Design review: minibinder candidates against an Hpt domain-containing protein

The target is an Hpt domain-containing protein from Acidobacterium, and the binder is a 68-residue minibinder.

Target sequence: MALDDEKLATIQIKLDAIWKASKPALLERLATLESSCGEWLDHPENEDARQTAHDAAHKLAGVLGTFGLARGSQIASEIERIVSTPGHEPLPQMPHLLAELREMIVVKQ

Starting binder sequence: SPSAEAIELIRELLELILEWAIEGGNEEEARRLVRAVQEAADVFGFSEREFERLVRALRRKRRRRRRR

Modelled complex:
Amino acid sequence: MALDDEKLATIQIKLDAIWKASKPALLERLATLESSCGEWLDHPENEDARQTAHDAAHKLAGVLGTFGLARGSQIASEIERIVSTPGHEPLPQMPHLLAELREMIVVKQ
Amino acid sequence: SPSAEAIELIRELLELILEWAIEGGNEEEARRLVRAVQEAADVFGFSEREFERLVRALRRKRRRRRRR
């Protein structure tokens, strides 16, 4: 094993440790996304809820990609896209997207 | 604001990435990794300014250590 490969493996171990340490805060950010999406779906005119959902989804998309949850990052990006357009009609698949996202974060060790 | 444990984890990871970049000539890949770690650091409560300060301090430290 080359020295560069050994250091890269150590970097991955540290990323895993950061994942474990950040998981509670990530679940809080997900709860914010779930709550704000729910409020926006019930009241599409609520711009504060829409903006909160946008910001939470954007941040989750970035961090989930960092930790190798490519599908989770894609889901968060899709949610971000949906909530980015004022007056966009809520999509019926939004609750399913949120449930899948939660499952991915919860089950990753 | 970030906990002491979170600060140490982020610092250790950045230090390893920067060492890997300097020793192996992986500067572009290291820059990608540092930006990815920055997104994670936001979850821990780092401001953008705090994170940038940490990265600059570690880069200065690595360059000085290697100039012997």

Every structure and every effect on binding described here is computed from models; none has been tested at the bench.

1. The first candidate makes two replacements in the starting design, which serves as the incumbent: L9A in helix 1 and A36Y in helix 2. The model finds no dependable placement for the starting binder, so neither Leu9 nor Ala36 can be assigned a target contact. Quick pass on L9A plus A36Y: the pair seems binding-neutral by prediction, and the incumbent stays. The placement is still undependable, so the contacts cannot say whether the smaller residue at 9 or the large aromatic at 36 matters.

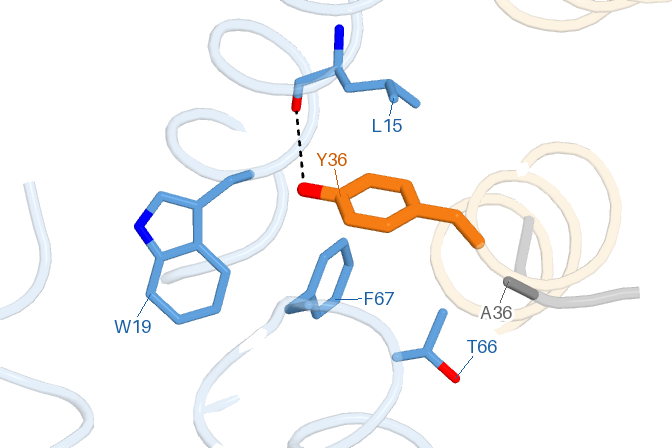
Close-up of A36Y, with the old side chain gray, the new one orange, and the target's Leu15, Trp19, Thr66 and Phe67 blue. Only one of the repeated predictions is pictured each time, with dashes for its possible hydrogen bonds; the text counts only contacts that most of the models share.

2. The next candidate carries one replacement, V43I in helix 2. It adds a single carbon to an already greasy side chain, and Val43 has no reliable target contact to compare. Variant V43I is annotated as affinity-preserving, again a prediction, and the incumbent is unchanged. Ile43 has no trustworthy contacts either, so this result says little about what position 43 does at the interface.

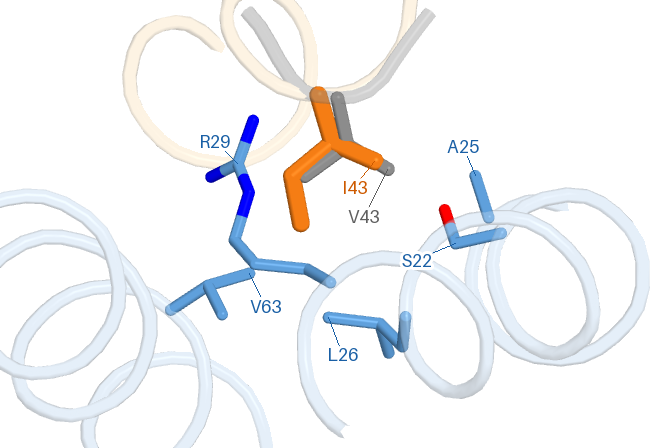
Close-up of V43I near the target's Ser22, Ala25, Leu26, Arg29 and Val63.

3. This candidate pairs W20Y in helix 1 with V43I in helix 2. The first trades one aromatic side chain for a smaller one that carries a hydroxyl; the second is the same small enlargement as before. Neither old residue has a dependable contact. Checked in silico, W20Y with V43I looks like a wash, and the incumbent holds. With no settled placement before or after, the contacts offer no explanation.

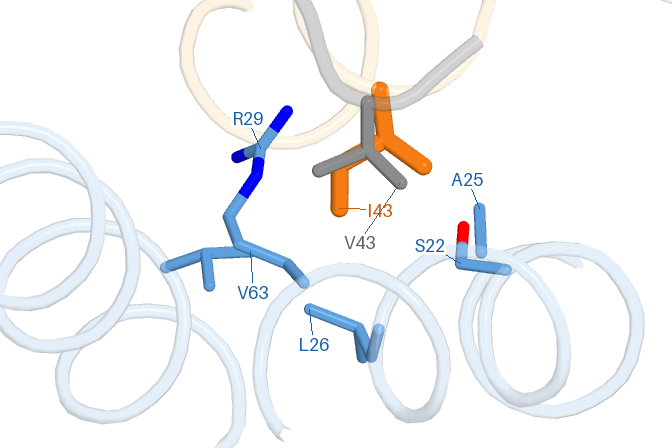
Close-up of V43I, from the candidate that also carries W20Y, with the target's Ser22, Ala25, Leu26, Arg29 and Val63.

4. Two replacements come together here: L33F in helix 2 and R62A in helix 3. Leu33 and Arg62 both start without a reliable target contact. Quick pass on L33F plus R62A: the pair seems to help binding, with a plain predicted gain, and becomes the incumbent. Phe33 now lies against the target's Leu8, Ile11, Gln12 and Leu15, while Ala62 has no lasting contact. A broad aromatic plausibly suits that mostly greasy patch, but the two replacements are never separated.

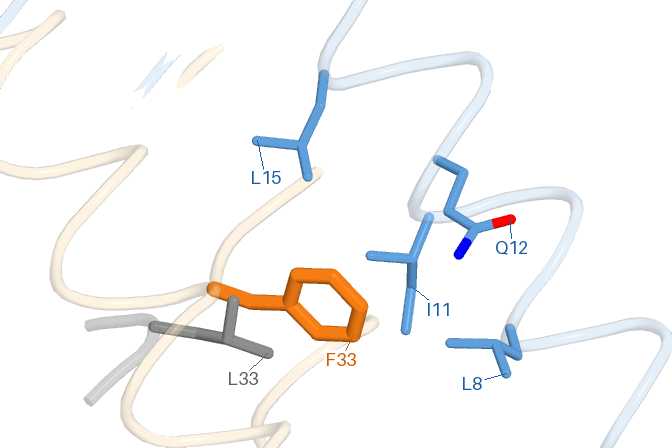
Close-up of L33F with the target's Leu8, Ile11, Gln12 and Leu15.

5. E29I exchanges a charged residue for a greasy one near the start of helix 2. Glu29 has no lasting contact with the target in the incumbent. Variant E29I is annotated as affinity-lowering, a plain predicted loss, so it is dropped. The dependable placement disappears with it. Since Glu29 was not holding the target, its contacts do not explain why.

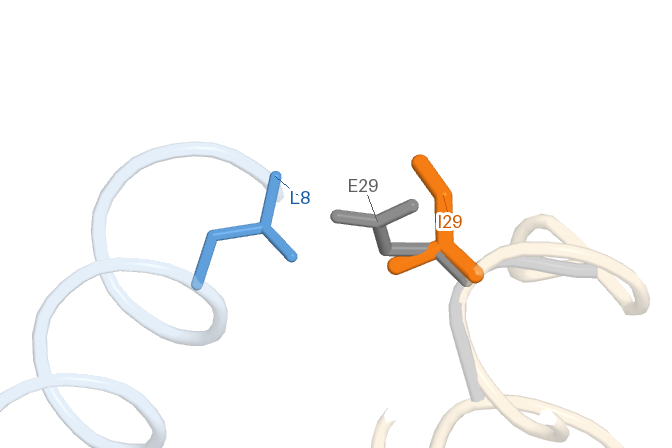
Close-up of E29I, with the target's Leu8 shown.

6. This candidate changes two neighbors in helix 2, V43I and F44I. In the incumbent, Val43 rests on the target's Ala25 and Leu26, and Phe44 covers Ala21 and Ser22. Checked in silico, V43I with F44I looks like a binder downgrade, predicted to be plainly worse, and the incumbent stays. Neither isoleucine has a reliable contact. Losing the aromatic ring at 44 may contribute, though the pair cannot be split.

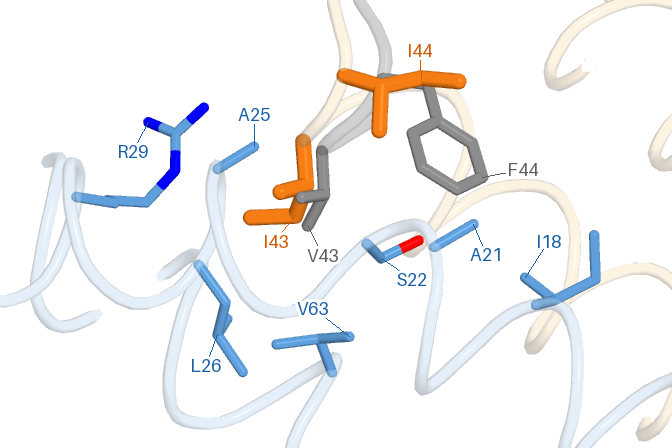
Close-up of V43I and F44I with the target's Ile18, Ala21, Ser22, Ala25, Leu26, Arg29 and Val63.

7. W20Y returns, this time alone and on a binder with a settled placement. Trp20, in helix 1, contacts the target's Lys7, Leu8 and Ile11. Quick pass on W20Y: it seems binding-neutral by prediction, and the incumbent is kept. Tyr20 touches Leu3 and Lys7 instead. The smaller side chain still offers an aromatic ring, which may be why the change is tolerated.

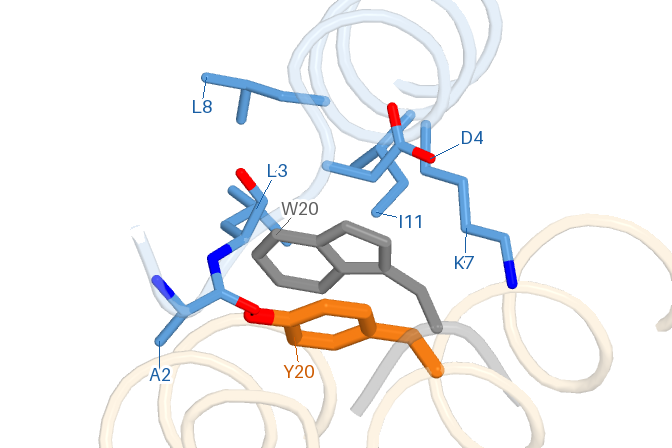
Close-up of W20Y with the target's Ala2, Leu3, Asp4, Lys7, Leu8 and Ile11.

8. D42Q removes a negative charge from helix 2. Asp42 forms a salt bridge with the target's Arg29, and glutamine is polar but neutral. Variant D42Q is annotated as affinity-lowering, a plain loss by prediction, and is not carried forward. Gln42 has no dependable contact. The likely reason is charge: glutamine cannot replace the ionic partner that Arg29 had.

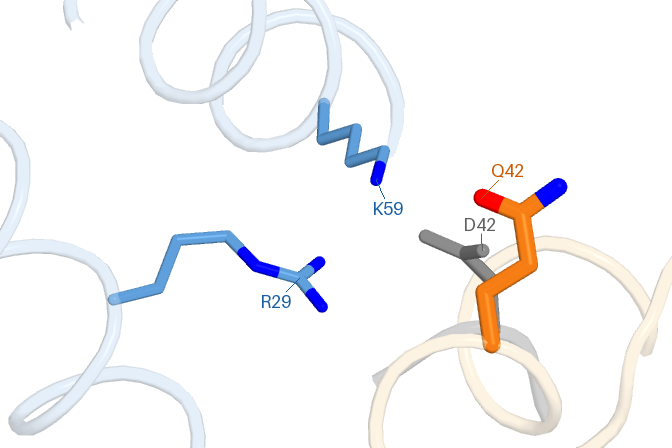
Close-up of D42Q with the target's Arg29 and Lys59.

9. Here A36P and D42N arrive together, both in helix 2. Ala36 makes only marginal contact with the target's Leu15, Thr66 and Phe67, while Asp42 holds its salt bridge with Arg29. Checked in silico, A36P with D42N looks like a binder downgrade, plainly worse in the prediction, so the incumbent remains. Neither new residue is reliably placed. Proline tends to disturb a helix and asparagine lacks the charge, so either could be at fault.

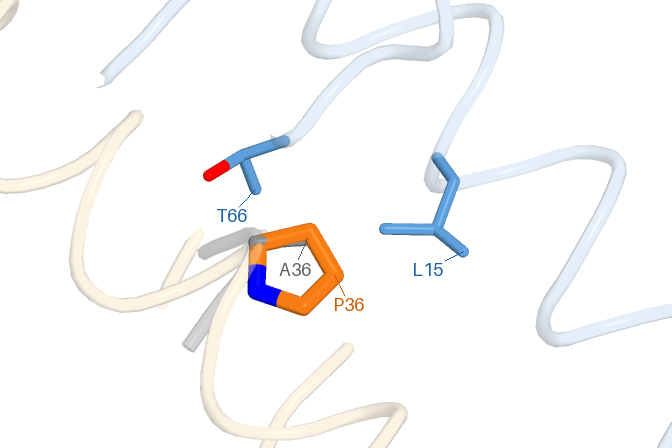
Close-up of A36P, from the candidate that also carries D42N, with the target's Leu15 and Thr66.

10. E12D keeps the negative charge in helix 1 but shortens its side chain by one carbon. Glu12 forms a salt bridge with the target's Lys14. Quick pass on E12D: it seems binding-neutral as modelled, and the incumbent stays. Asp12 keeps no lasting contact, perhaps because it is shorter. This salt bridge therefore appears less critical than the one at Asp42.

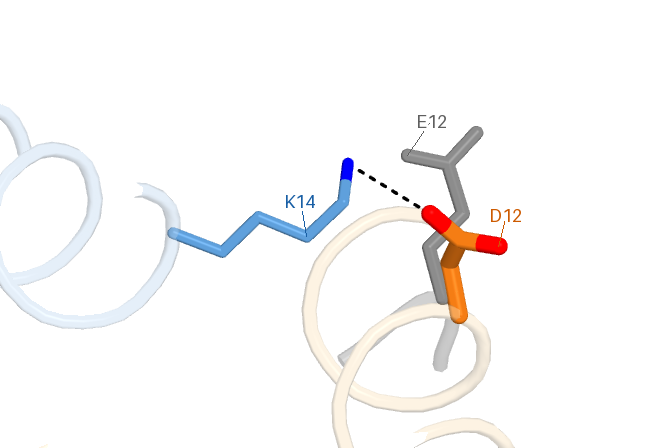
Close-up of E12D with the target's Lys14.

11. This candidate combines W20Y in helix 1 with E39A in helix 2. Trp20 contacts the target's Lys7, Leu8 and Ile11; Glu39 lies against Val63 and Thr66. Variant W20Y plus E39A is annotated as affinity-enhancing, a plain predicted gain, and is the new incumbent. Tyr20 touches the same three residues as Trp20, and Ala39 keeps Val63. Removing a charge beside Val63 may help, but E39A is never tried alone.

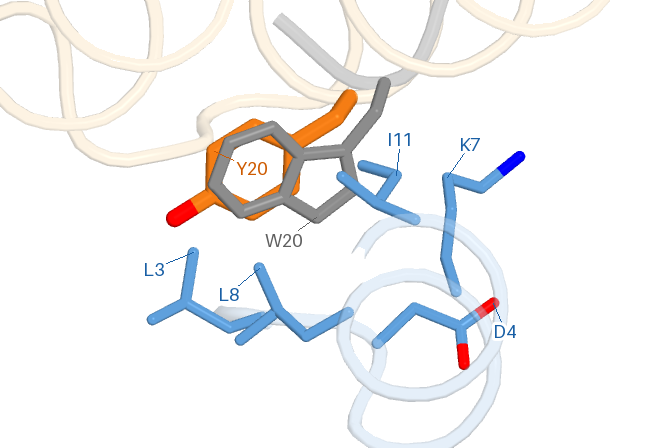
Close-up of W20Y, from the candidate that also carries E39A, with the target's Leu3, Asp4, Lys7, Leu8 and Ile11.

12. Y20I tests whether a greasy side chain without a ring can serve at position 20. Tyr20 in the incumbent contacts the target's Lys7, Leu8 and Ile11. Checked in silico, Y20I looks like a severe binder downgrade, predicted to be far worse, and it goes no further. Ile20 has no dependable contacts. Tryptophan and tyrosine were both accepted here, so the aromatic ring is probably what isoleucine lacks.

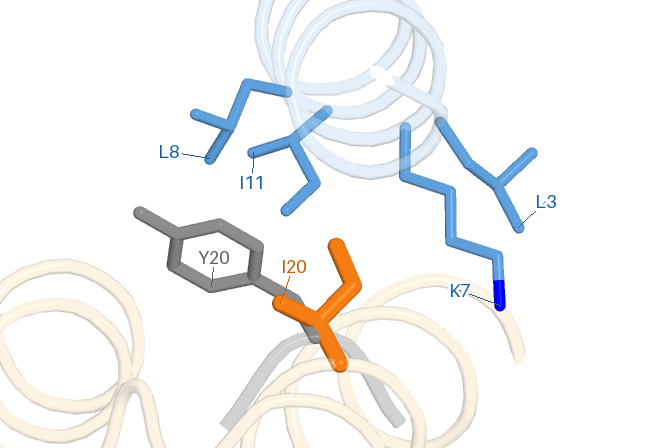
Close-up of Y20I with the target's Leu3, Lys7, Leu8 and Ile11.

13. A36I puts a larger greasy side chain in the middle of helix 2. Ala36 only grazes the target's Leu15, Thr66 and Phe67. Quick pass on A36I: it seems to help binding greatly, a large predicted gain, and becomes the incumbent. Ile36 sits firmly against Leu15 and Phe67. Nearby, Ala39 exchanges Val63 for Thr66, and Ala40 reaches Ile18. The added greasy bulk likely fills space that alanine left open.

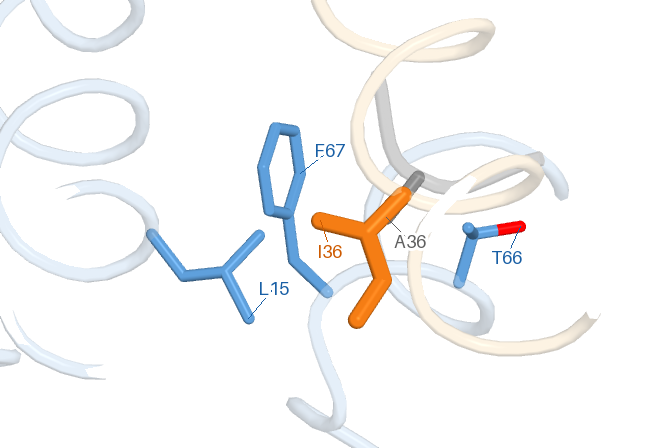
Close-up of A36I with the target's Leu15, Thr66 and Phe67.

14. V37A trims the residue next door in helix 2. Val37 has only fleeting contact with the target's Leu15 and Ile18. Variant V37A is annotated as affinity-enhancing, a plain gain by prediction, and takes over as the incumbent. Ala37 has no lasting contact. Elsewhere, Glu12 gains Lys14 and Leu16 gains Thr10, while Leu9 loses Ile18, and Leu13 and Ile17 both lose Ile11. The smaller side chain may let the helices resettle, but these mixed changes do not clearly explain the gain.

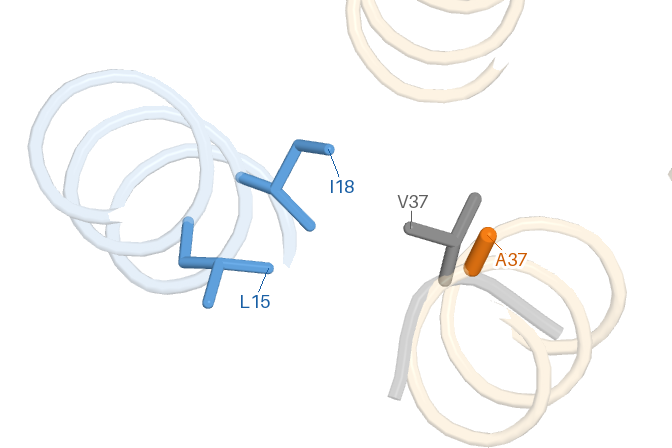
Close-up of V37A with the target's Leu15 and Ile18.

15. Two helix 1 replacements come next, I10V and L13E. Ile10 lightly brushes the target's Ile18, whereas Leu13 lies against Lys14, Leu15 and Ile18. Checked in silico, I10V with L13E looks like a major binder downgrade, far worse in the prediction, so the incumbent stands. Neither new residue is dependably placed. A charged glutamate is likely a poor match for Leu15 and Ile18, although I10V was changed at the same time.

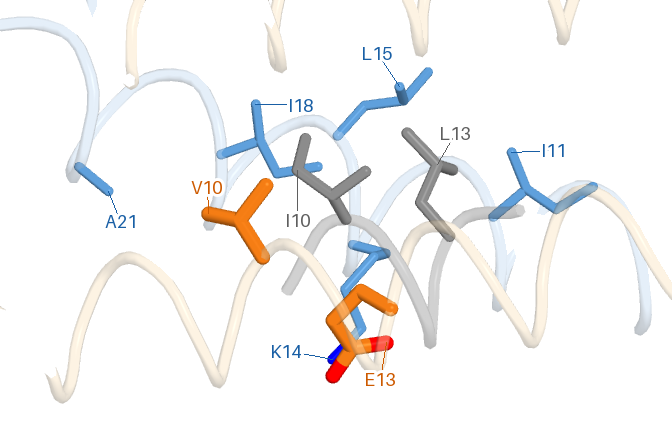
Close-up of L13E and I10V, laid onto the earlier design's placement, with the target's Ile11, Lys14, Leu15, Ile18 and Ala21.

16. This candidate joins I10R in helix 1 to F44Y in helix 2. Ile10 lightly touches the target's Ile18, and Phe44 covers Ile18, Ala21 and Ser22. Quick pass on I10R plus F44Y: the pair seems to hurt binding badly, a large predicted loss, and is set aside. Both new residues lack reliable contacts. Each adds polarity near Ile18, a plausible problem, but their shares cannot be divided.

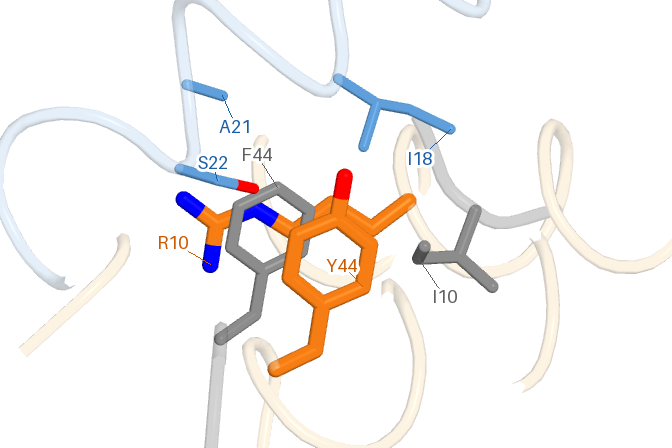
Close-up of F44Y and I10R with the target's Ile18, Ala21 and Ser22.

17. L13Y in helix 1 is paired with I36V in helix 2. Leu13 contacts the target's Lys14, Leu15 and Ile18; Ile36 contacts Leu15, Thr66 and Phe67. Variant L13Y plus I36V is annotated as affinity-lowering, plainly so in the prediction, and the incumbent is retained. Tyr13 touches Ile11, Lys14 and Ile18, and Val36 keeps all three of its partners. Glu23 gains a salt bridge with Lys7, but Phe33 loses Leu15. Weaker cover over Leu15 may outweigh that new bridge.

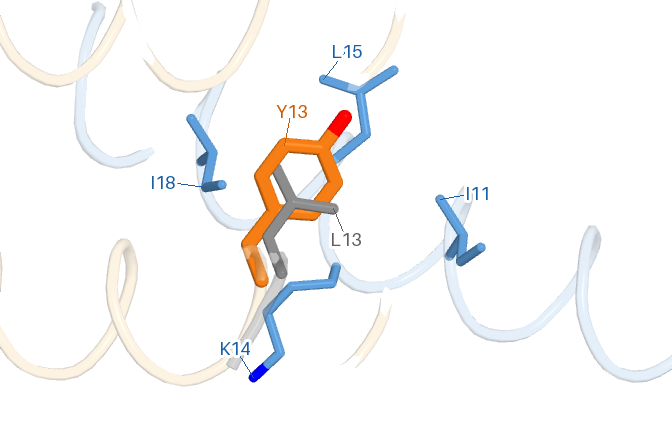
Close-up of L13Y, from the candidate that also carries I36V, with the target's Ile11, Lys14, Leu15 and Ile18.

18. R64E reverses a charge in the arginine-rich tail of helix 3. Arg64 has no lasting contact with the target. Checked in silico, R64E looks like a wash, and the incumbent is unchanged. Glu64 makes no lasting contact either, which fits a position predicted to lie away from the interface.

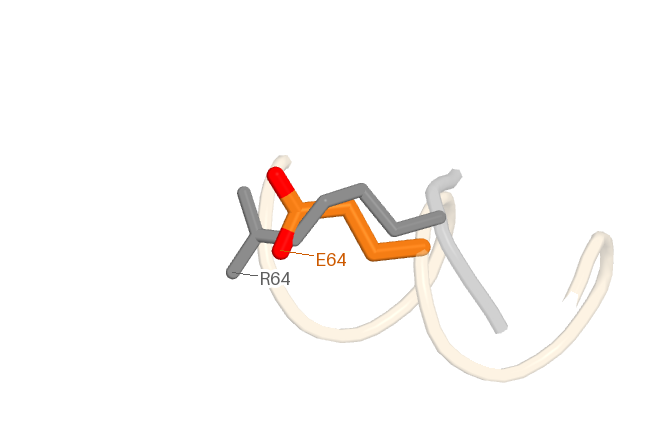
Close-up of R64E, where no target residue is near enough to be drawn.

19. I10P and L13N both fall in helix 1. Ile10 makes slight contact with the target's Ile18, and Leu13 lies against Lys14, Leu15 and Ile18. Quick pass on I10P plus L13N: the pair seems to hurt binding severely, a large predicted loss, and the incumbent stays. Neither new residue has a dependable contact. Proline may disturb the helix while asparagine brings polarity to a greasy spot; the two effects are not separated.

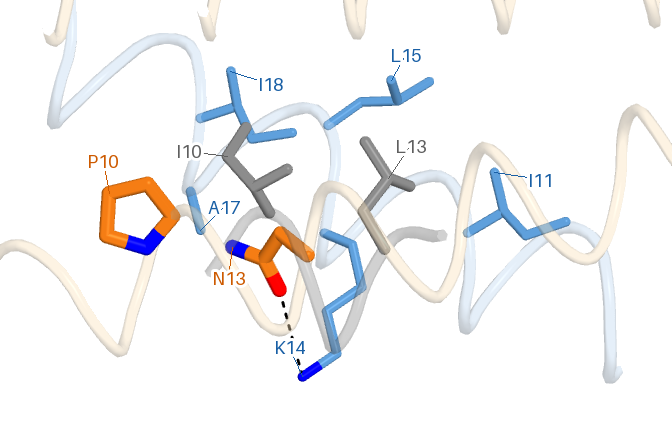
Close-up of L13N and I10P with the target's Ile11, Lys14, Leu15, Ala17 and Ile18.

The best design overall is the incumbent set by V37A. It carries W20Y, L33F, A36I, V37A, E39A and R62A, and is predicted to bind far better than the starting design.

Best design sequence: SPSAEAIELIRELLELILEYAIEGGNEEEARRFVRIAQAAADVFGFSEREFERLVRALRRKARRRRRR

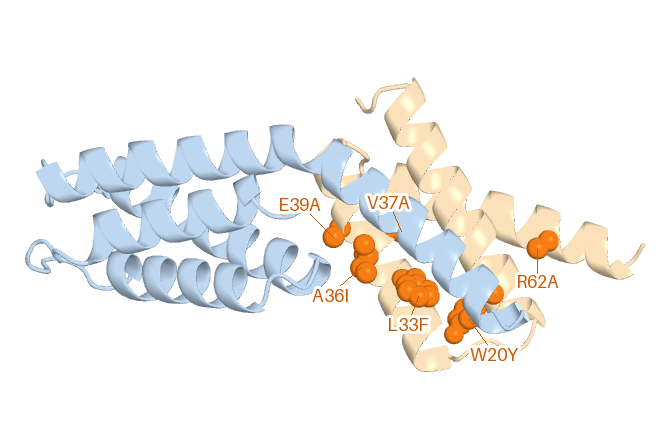
The whole complex, with the target pale blue, the binder pale orange, and the side chains that differ from the start shown as orange spheres.

What this target wants from a binder, as far as the predictions show, is a greasy face built from helices 1 and 2, with a well-placed negative charge at its edge. The clearest lessons come from single replacements. Position 20 favors an aromatic side chain against Lys7, Leu8 and Ile11: tryptophan and tyrosine are both accepted, isoleucine is not. Position 36 favors isoleucine over alanine, against Leu15, Thr66 and Phe67. Position 42 favors aspartate facing Arg29, and position 37 favors alanine over valine, though the contacts do not settle why.

Other preferences are less certain because edits came together. Phe33 suits the patch around Leu8, Ile11 and Leu15, but arrived with R62A. Ala39 arrived with W20Y. Keeping Ile10, Leu13 and Phe44 looks prudent, since every later candidate that altered them fell, always in pairs. The predictions advise against polar or charged residues at 13, and against proline within these helices, with the same caution. Glu29 is also best kept, for reasons the contacts do not reveal. Glu12 pairs with Lys14 but tolerated shortening in an earlier incumbent, and position 64 appears free to vary.